Engineer: The site is a water-exposed surface where small hydrophobic side chains lie among lysines, arginines and the occasional acid. How does a binder cover the greasy part while accommodating the charges around it?

Analyst: That is the problem posed by small ubiquitin-related modifier 2-like from Ipomoea, of which our sequence may be one domain. All structures and binding effects discussed here come from computation, and none is an experimental finding.

Engineer: The target sequence is: MSGDDRMIELFILFHQDGIRSKVRCRRDKMTKILLVAYCDKKQLEYGDIRFLYEGKRLPVKKTPNEMGMKDGDEIEAFMNVQGGGLLAI

The starting design, a 91-residue minibinder and our first reference, is: NEEEEEDEEDEKLLVLFIKELRKRLKEAKNIKSKKERRKLVKKIIKETIHKFSKISPYVGRLAGQYFDEEEDDEEGYYILYQFLYDDFYDQ

Predicted starting complex, target first:
């Protein structure tokens, strides 16, 4: 906890650009608002991004406490690749 | 009456909620006093939550949980503001 027992510091790594963003949030609150805000800040469409935690889809209805997250843990963000791009020559 | 489609519409409204917050919170960047800036941030977020809660109970519930409206937690409001405007969070 970054000096506040209610808070947790996490990182979101966007794999397309390799940039890690630090986020600070409540351990006992759902993360979805932060993920939507993250996408807005990066000018990404929320629906185009897949978030993973420990290699599995991040359960956006759970809190960090419910997921057993610790300070310094990482959420991985991936751009969902649309299949239509393969036909562009 | 539109309950069966609220997941998609609710997520669109959540995205719009965040975009509205970012737009309105720009005003707070110009406030020199940290104390007054925090007051304005809190005011803007609460007003925006109220606006979107009338349109989407989903947005109202999610924002209420995130911002801890029952405890009126000023730090929760300011943390989101800092995240939206603090370039230091990008590494």
């Amino acid at each position: 906890m970054s000096g506040d027992d209610r808070m947790i510091e996490l990182f979101i790594l966007f794999h397309q650009d390799g940039i890690r963003s630090k986020v600070r949030c409540r351990r006992d609150k759902m993360t979805k608002i932060l993920l939507v805000a993250y996408c807005d800040k990066k000018q990404l469409e929320y629906g185009d991004i897949r978030f993973l935690y420990e290699g599995k889809r991040l359960p956006v209805k759970k809190t960090p406490n419910e997921m057993g997250m610790k300070d310094g843990d990482e959420i991985e963000a991936f751009m969902n690749v649309q299949g239509g791009g393969l036909l562009a020559i | 009456n539109e309950e069966e489609e609220e997941d998609e519409e609710d997520e669109k409204l959540l995205v719009l909620f965040i975009k509205e917050l970012r737009k309105r919170l720009k005003e707070a960047k110009n406030i020199k006093s940290k104390k007054e800036r925090r007051k304005l941030v809190k005011k803007i977020i609460k007003e925006t939550i109220h606006k979107f809660s009338k349109i989407s109970p989903y947005v109202g519930r999610l924002a209420g949980q995130y911002f801890d409206e029952e405890e009126d937690d000023e730090e929760g409001y300011y943390i989101l503001y800092q995240f939206l405007y603090d370039d230091f969070y990008d590494q």

The first design replaces L to M at position 14 and Y to H at position 66. In the reference, L14 on binder helix 1 lies against target K32 and V36, and Y66 on helix 3 against target I33. What happens?

Analyst: Predicted affinity falls. M14 touches target I33 and V36, and H66 still meets I33, but binder E11 and Y58 lose their polar links to target K32. Disturbed packing around that lysine may be responsible, though neither replacement is tested alone.

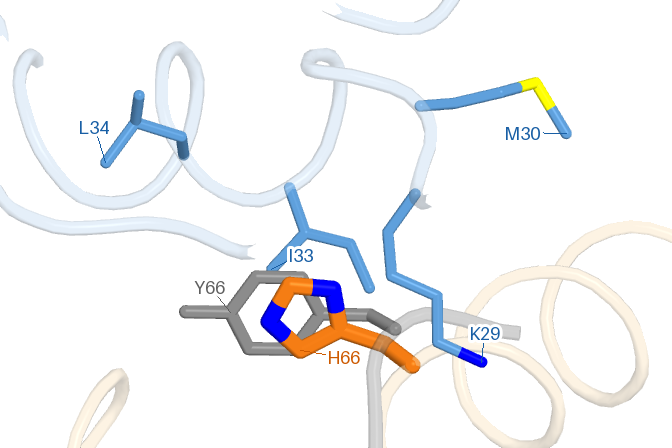
Y to H at position 66 near target K29, M30, I33 and L34, with the old side chain gray, the new one orange and target residues blue. Only one of the repeated predictions is pictured each time, with dashes for its possible hydrogen bonds; a bond that most other predictions lack is treated as absent in the text.

Engineer: What about E to Y at position 11 with R to N at position 22? Both are on helix 1, where E11 rests on target Y46 and pairs with K32, and R22 pairs with target D40.

Analyst: The predicted effect is strongly negative. No reliable binding arrangement emerges, so the new contacts are unknown. Removing charges that complement the target at separate points along the helix is a plausible cause.

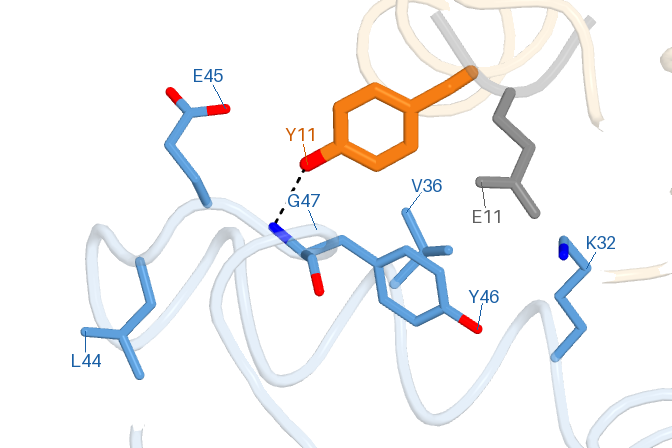
E to Y at position 11, with target K32, V36 and Y46 among the residues drawn.

Engineer: Take K to I at position 19 and L to A at position 62. K19 forms a salt bridge with target D40, while L62 on helix 3 covers target M30, K32 and I33.

Analyst: This is predicted to weaken binding. I19 only grazes D40, and A62 hardly reaches M30. Binder E71 picks up salt bridges to target R6 and R26, but these apparently cannot offset the lost charge pairing and hydrophobic cover.

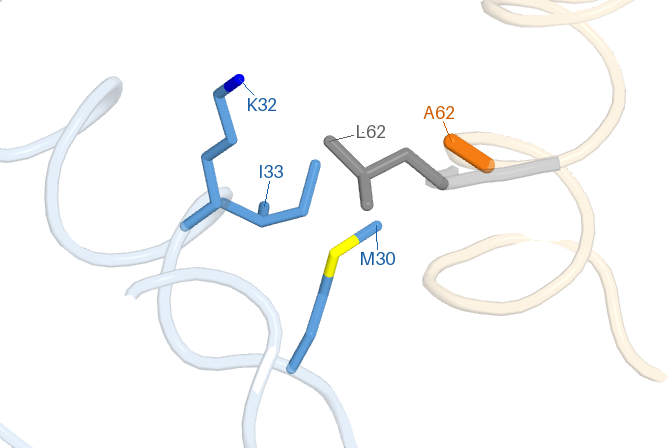
L to A at position 62 beside target M30, K32 and I33.

Engineer: Another design has Y to L at position 66, D to E at position 73, E to D at position 75 and Y to F at position 89. The originals contact target I33, R6, R24 and K22, respectively. Does it matter that the replacements are chemically similar?

Analyst: There is a predicted loss. The binder shifts on the target, and although L66 stays on I33, E73 and F89 make no lasting contact. D75 pairs with target R6 but also approaches the like-charged target D4. Keeping an acid's charge while changing its reach can evidently change its partners.

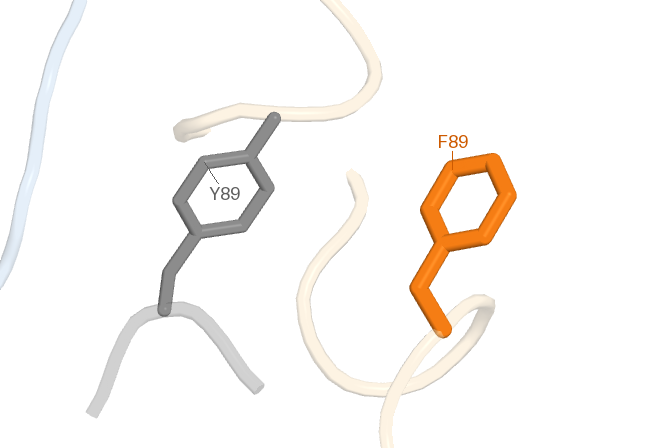
Y to F at position 89, with the old binder laid onto the new pose and no target residue close enough to draw.

Engineer: And F to M at position 83 alone? F83, on helix 4, sits against target V23, L34, A37 and Y38, and has a backbone hydrogen bond with target K41.

Analyst: Predicted affinity is essentially unchanged, so we keep the reference. M83 retains only the packing against L34. The thinner set of contacts does not explain the result, but an aromatic ring appears dispensable here.

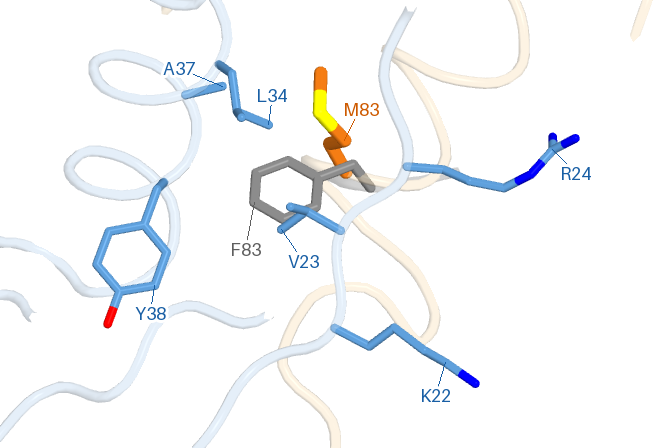
F to M at position 83 among target V23, L34, A37 and Y38.

Engineer: Consider E to L at position 11, L to N at position 62, Y to F at position 66 and F to L at position 83. E11 pairs with target K32, L62 and Y66 share target I33, and F83 lies in the patch around target Y38.

Analyst: The combination is expected to reduce affinity. F66 reaches target I33 and L34, and L83 keeps L34 and A37. However, L11 retains target Y46 without the salt bridge, and N62 makes only glancing contact. Losing the charge pair and putting an amide on a greasy surface are both possible costs.

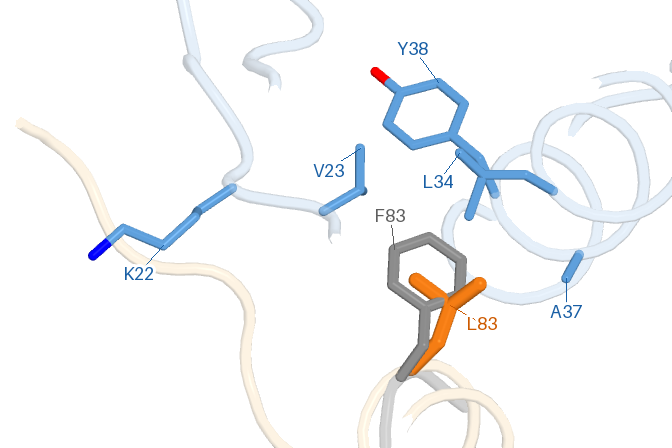
F to L at position 83 near target V23, L34, A37 and Y38.

Engineer: How about Q to D at position 65 and I to A at position 79? Q65 on helix 3 has a backbone hydrogen bond with target K29, and I79 on helix 4 leans on target M7.

Analyst: Predicted affinity rises, and this becomes the reference. D65 keeps the hydrogen bond and adds a salt bridge to K29, while A79 just brushes target M7 and R24. An extra acid beside this basic loop is an attractive explanation, though the smaller residue at 79 may contribute.

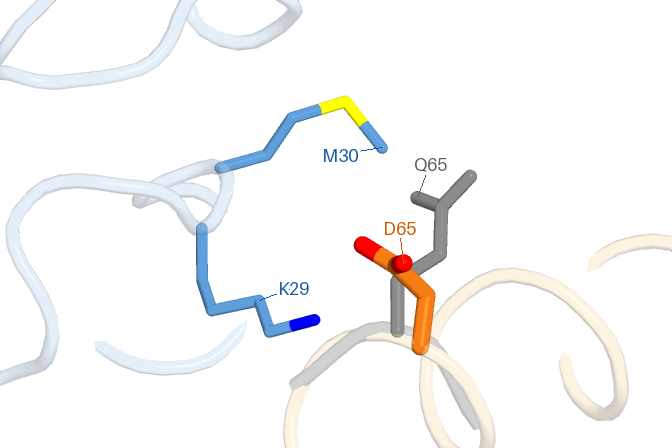
Q to D at position 65 next to target K29 and M30.

Engineer: On helix 1, suppose we make E to D at position 4, E to R at position 5, K to E at position 19 and R to P at position 22. E4 and E5 have no stable target contact, whereas K19 and R22 both pair with target D40.

Analyst: A large loss is predicted, and the complex cannot be placed with confidence. E19 would bring negative charge toward D40. Proline removes the other positive partner and, lacking a backbone NH, may disrupt the helix.

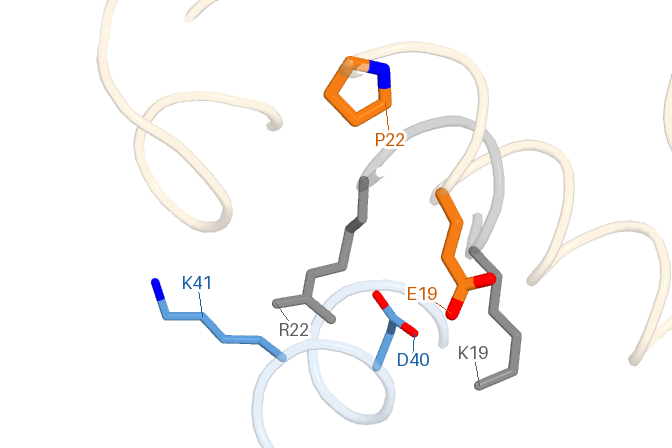
K to E at position 19 and R to P at position 22, shown with target D40 and K41.

Engineer: What follows from V to R at position 15 and E to R at position 75? V15 on helix 1 skims target V36 and Y46, and E75 on helix 4 pairs with target R24.

Analyst: That is predicted to weaken binding sharply. R15 lies on V36 and finds a salt bridge to target E45, but R75 scarcely contacts the target, and binder D73 loses its pairing with target R26. Reversing a charge beside the target's arginines probably outweighs the new bridge.

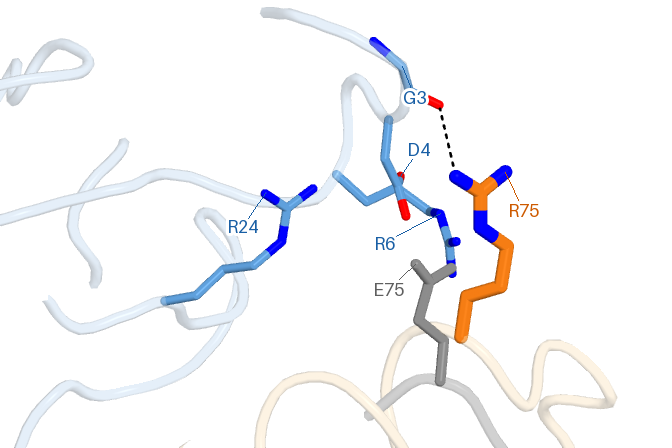
E to R at position 75 near target D4, R6 and R24.

Engineer: Now L to Y at position 84, by itself. L84 on helix 4 makes only light contact with target A37 and K41.

Analyst: The replacement is expected to enhance affinity, and it carries forward into the reference. Y84 packs against target A37, D40 and K41 and hydrogen-bonds to D40, while binder D90 gains a salt bridge to K41. Tyrosine seems suited to this boundary, with a ring to cover nonpolar atoms and a hydroxyl for the acid.

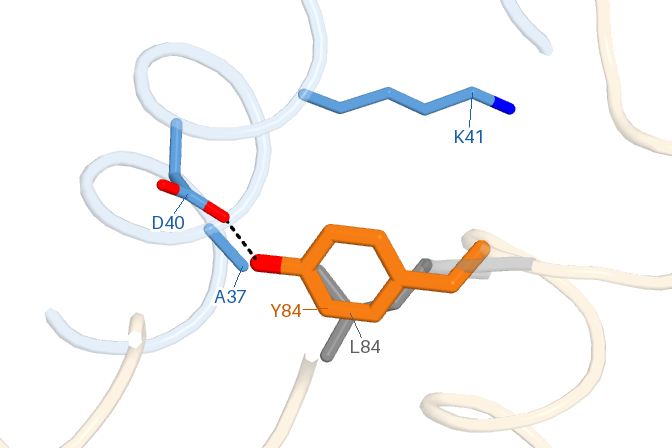
L to Y at position 84 beside target A37, D40 and K41.

Engineer: Then there is I to V at position 18, G to A at position 64, E to V at position 69 and F to K at position 88. I18 on helix 1 touches target I33, V36, A37 and D40. The others, on helix 3 and in loops, have no consistent contact.

Analyst: The predicted effect is positive, so these all join the reference. V18 keeps V36 and A37, K88 grazes target K22, and A64 and V69 remain off the interface. Binder Y66 extends to target L34. These contacts give no clear explanation, although alanine could stabilize helix 3 relative to glycine.

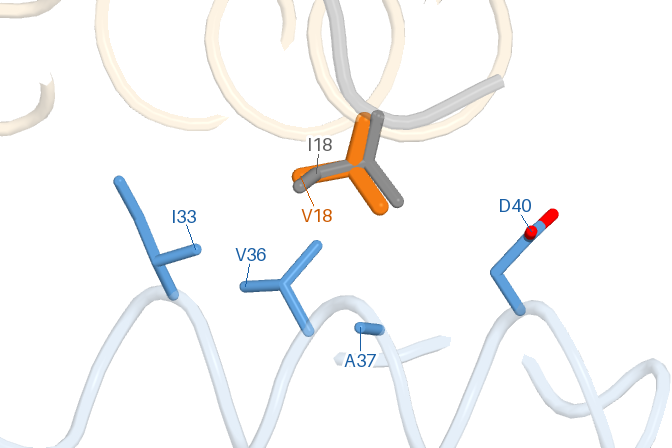
I to V at position 18 facing target I33, V36, A37 and D40.

Engineer: Still on helix 1, take V to Y at position 15, V to L at position 18, K to S at position 19 and R to H at position 22. The valines lie by target V36, and the basic residues pair with target D40.

Analyst: Predicted affinity falls. Y15 and L18 make broader contact, but S19 hardly meets D40 and H22 offers it just a hydrogen bond. Binder Y84 also stops packing on D40. The added bulk apparently does not make up for the missing salt bridges.

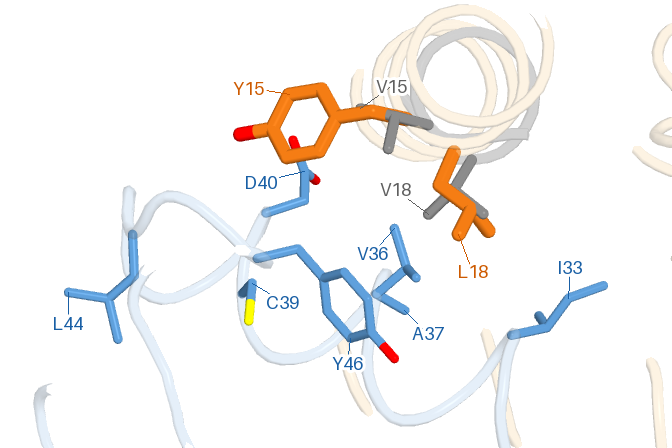
V to L at position 18 and V to Y at position 15, near target I33, V36, A37, D40 and Y46.

Engineer: What does Y to M at position 89 do? Y89, in the binder's tail, rests on target K22.

Analyst: The predicted effect is about neutral, and the reference stands. M89 also rests on K22 and makes a hydrogen bond with it, backbone to backbone. That bond needs no particular side chain, and the tyrosine ring seems unnecessary.

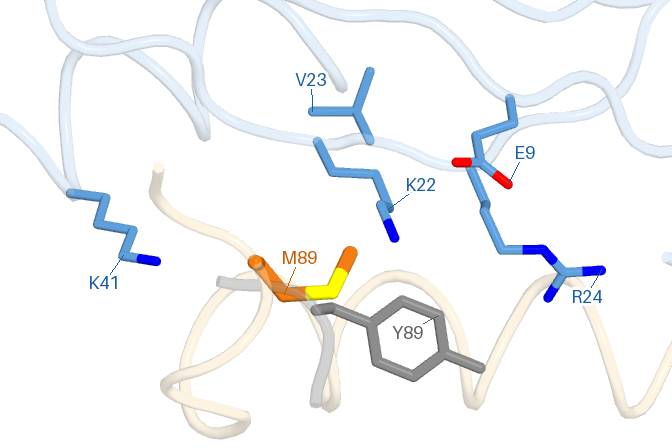
Y to M at position 89 near target K22, V23 and R24.

Engineer: Consider L to R at position 14, F to Y at position 17, A to G at position 63 and E to R at position 75. L14 covers target K32, I33 and V36, F17 and A63 are at the fringe of I33, and E75 touches target M7 and pairs with R24.

Analyst: This is expected to reduce affinity greatly, with no trustworthy model of the complex. R14 would put positive charge on a hydrophobic patch beside K32, and R75 would again face arginines. Either could be damaging.

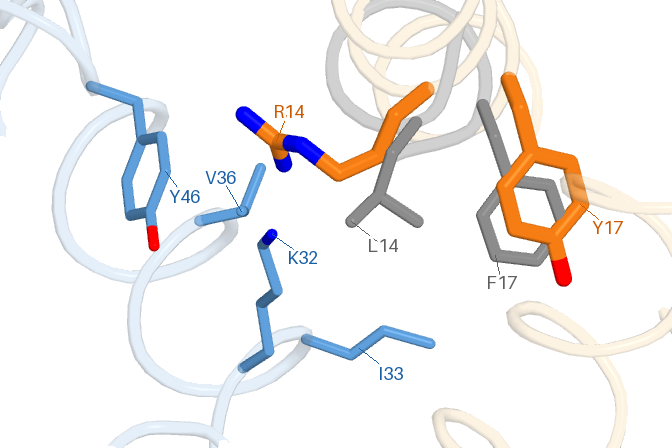
L to R at position 14 and F to Y at position 17, laid onto the earlier design's pose near target K32, I33, V36 and Y46.

Engineer: On helix 3, what about A to Q at position 63 and Y to A at position 66? A63 brushes target I33, and Y66 covers I33 and L34.

Analyst: The predicted loss is large. Q63 remains peripheral and A66 reaches only I33. Binder L62 leaves I33, and D65 loses its salt bridge to target K29 despite new backbone hydrogen bonds nearby. Removing the ring may let the helix settle differently.

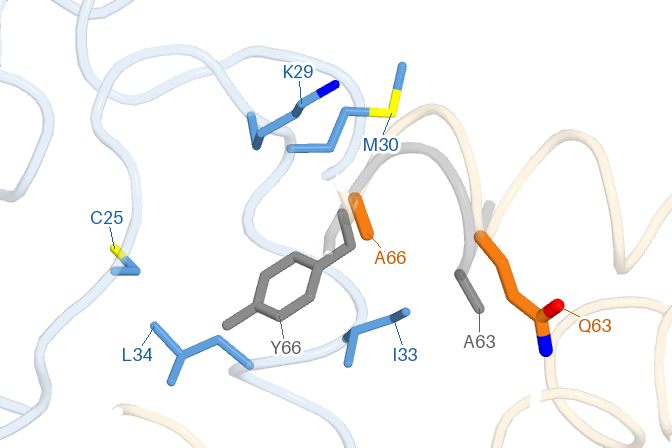
Y to A at position 66 and A to Q at position 63, near target K29, M30, I33 and L34.

Engineer: And L to F at position 14 with F to Y at position 83? L14 sits on target K32, I33 and V36, and F83 on target V23, A37, Y38 and K41.

Analyst: Predicted affinity falls steeply. Both new residues keep those partners, yet the links from binder Y58 to target K32, L62 to I33 and D65 to K29 disappear. The larger side chains may displace helix 3, though their separate effects are unknown.

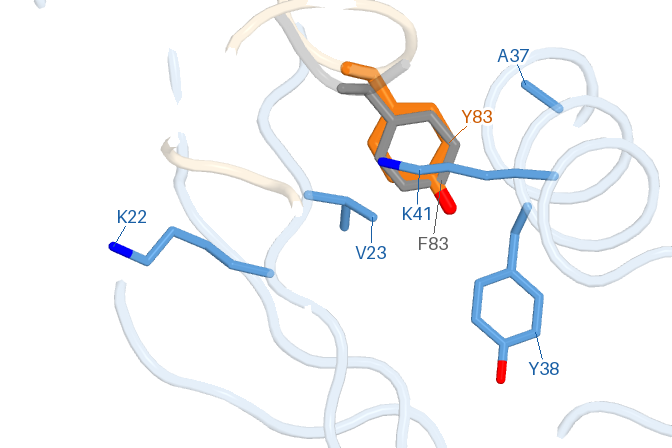
F to Y at position 83 among target V23, A37, Y38 and K41.

Engineer: Which design comes out best overall?

Analyst: The current reference, carrying V18, A64, D65, V69, A79, Y84 and K88. It has a confidently modelled interface and a large predicted gain over the start. Its sequence is: NEEEEEDEEDEKLLVLFVKELRKRLKEAKNIKSKKERRKLVKKIIKETIHKFSKISPYVGRLAADYFDVEEDDEEGYYALYQFYYDDKYDQ

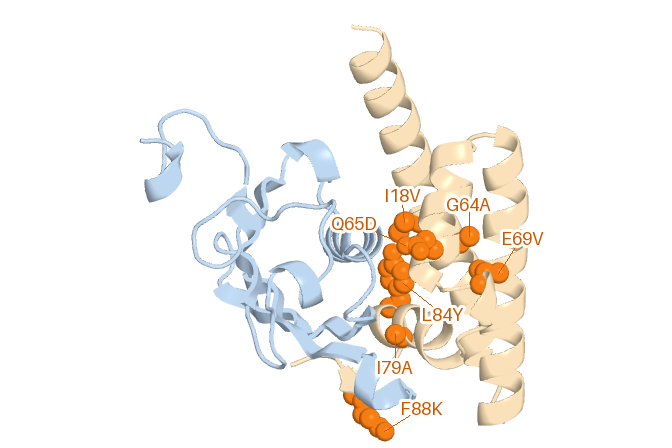
The final complex, with the target pale blue, the binder pale orange and side chains that differ from the start as orange spheres.

Engineer: So what does this target want from a binder?

Analyst: The predictions favor hydrophobic cover over the target helix from I33 to Y38, supplied by binder L14, V18, L62, Y66 and F83, with methionine tolerated at 83. Around it they favor matching charges: binder E11 for target K32, D65 for K29, D68, D73 and E75 for the arginines R6, R24 and R26, and D90 for K41. Target D40 is best served by binder K19 and R22 together with Y84, the only gain traced to a single replacement.

They disfavor designs that strip the positive partners from target D40, put arginine at binder position 75, shrink 62 or 66, or swap the leucine at 14. Those warnings come from combined replacements, so each individual position remains less certain than the overall pattern of a snug hydrophobic center ringed by complementary charge.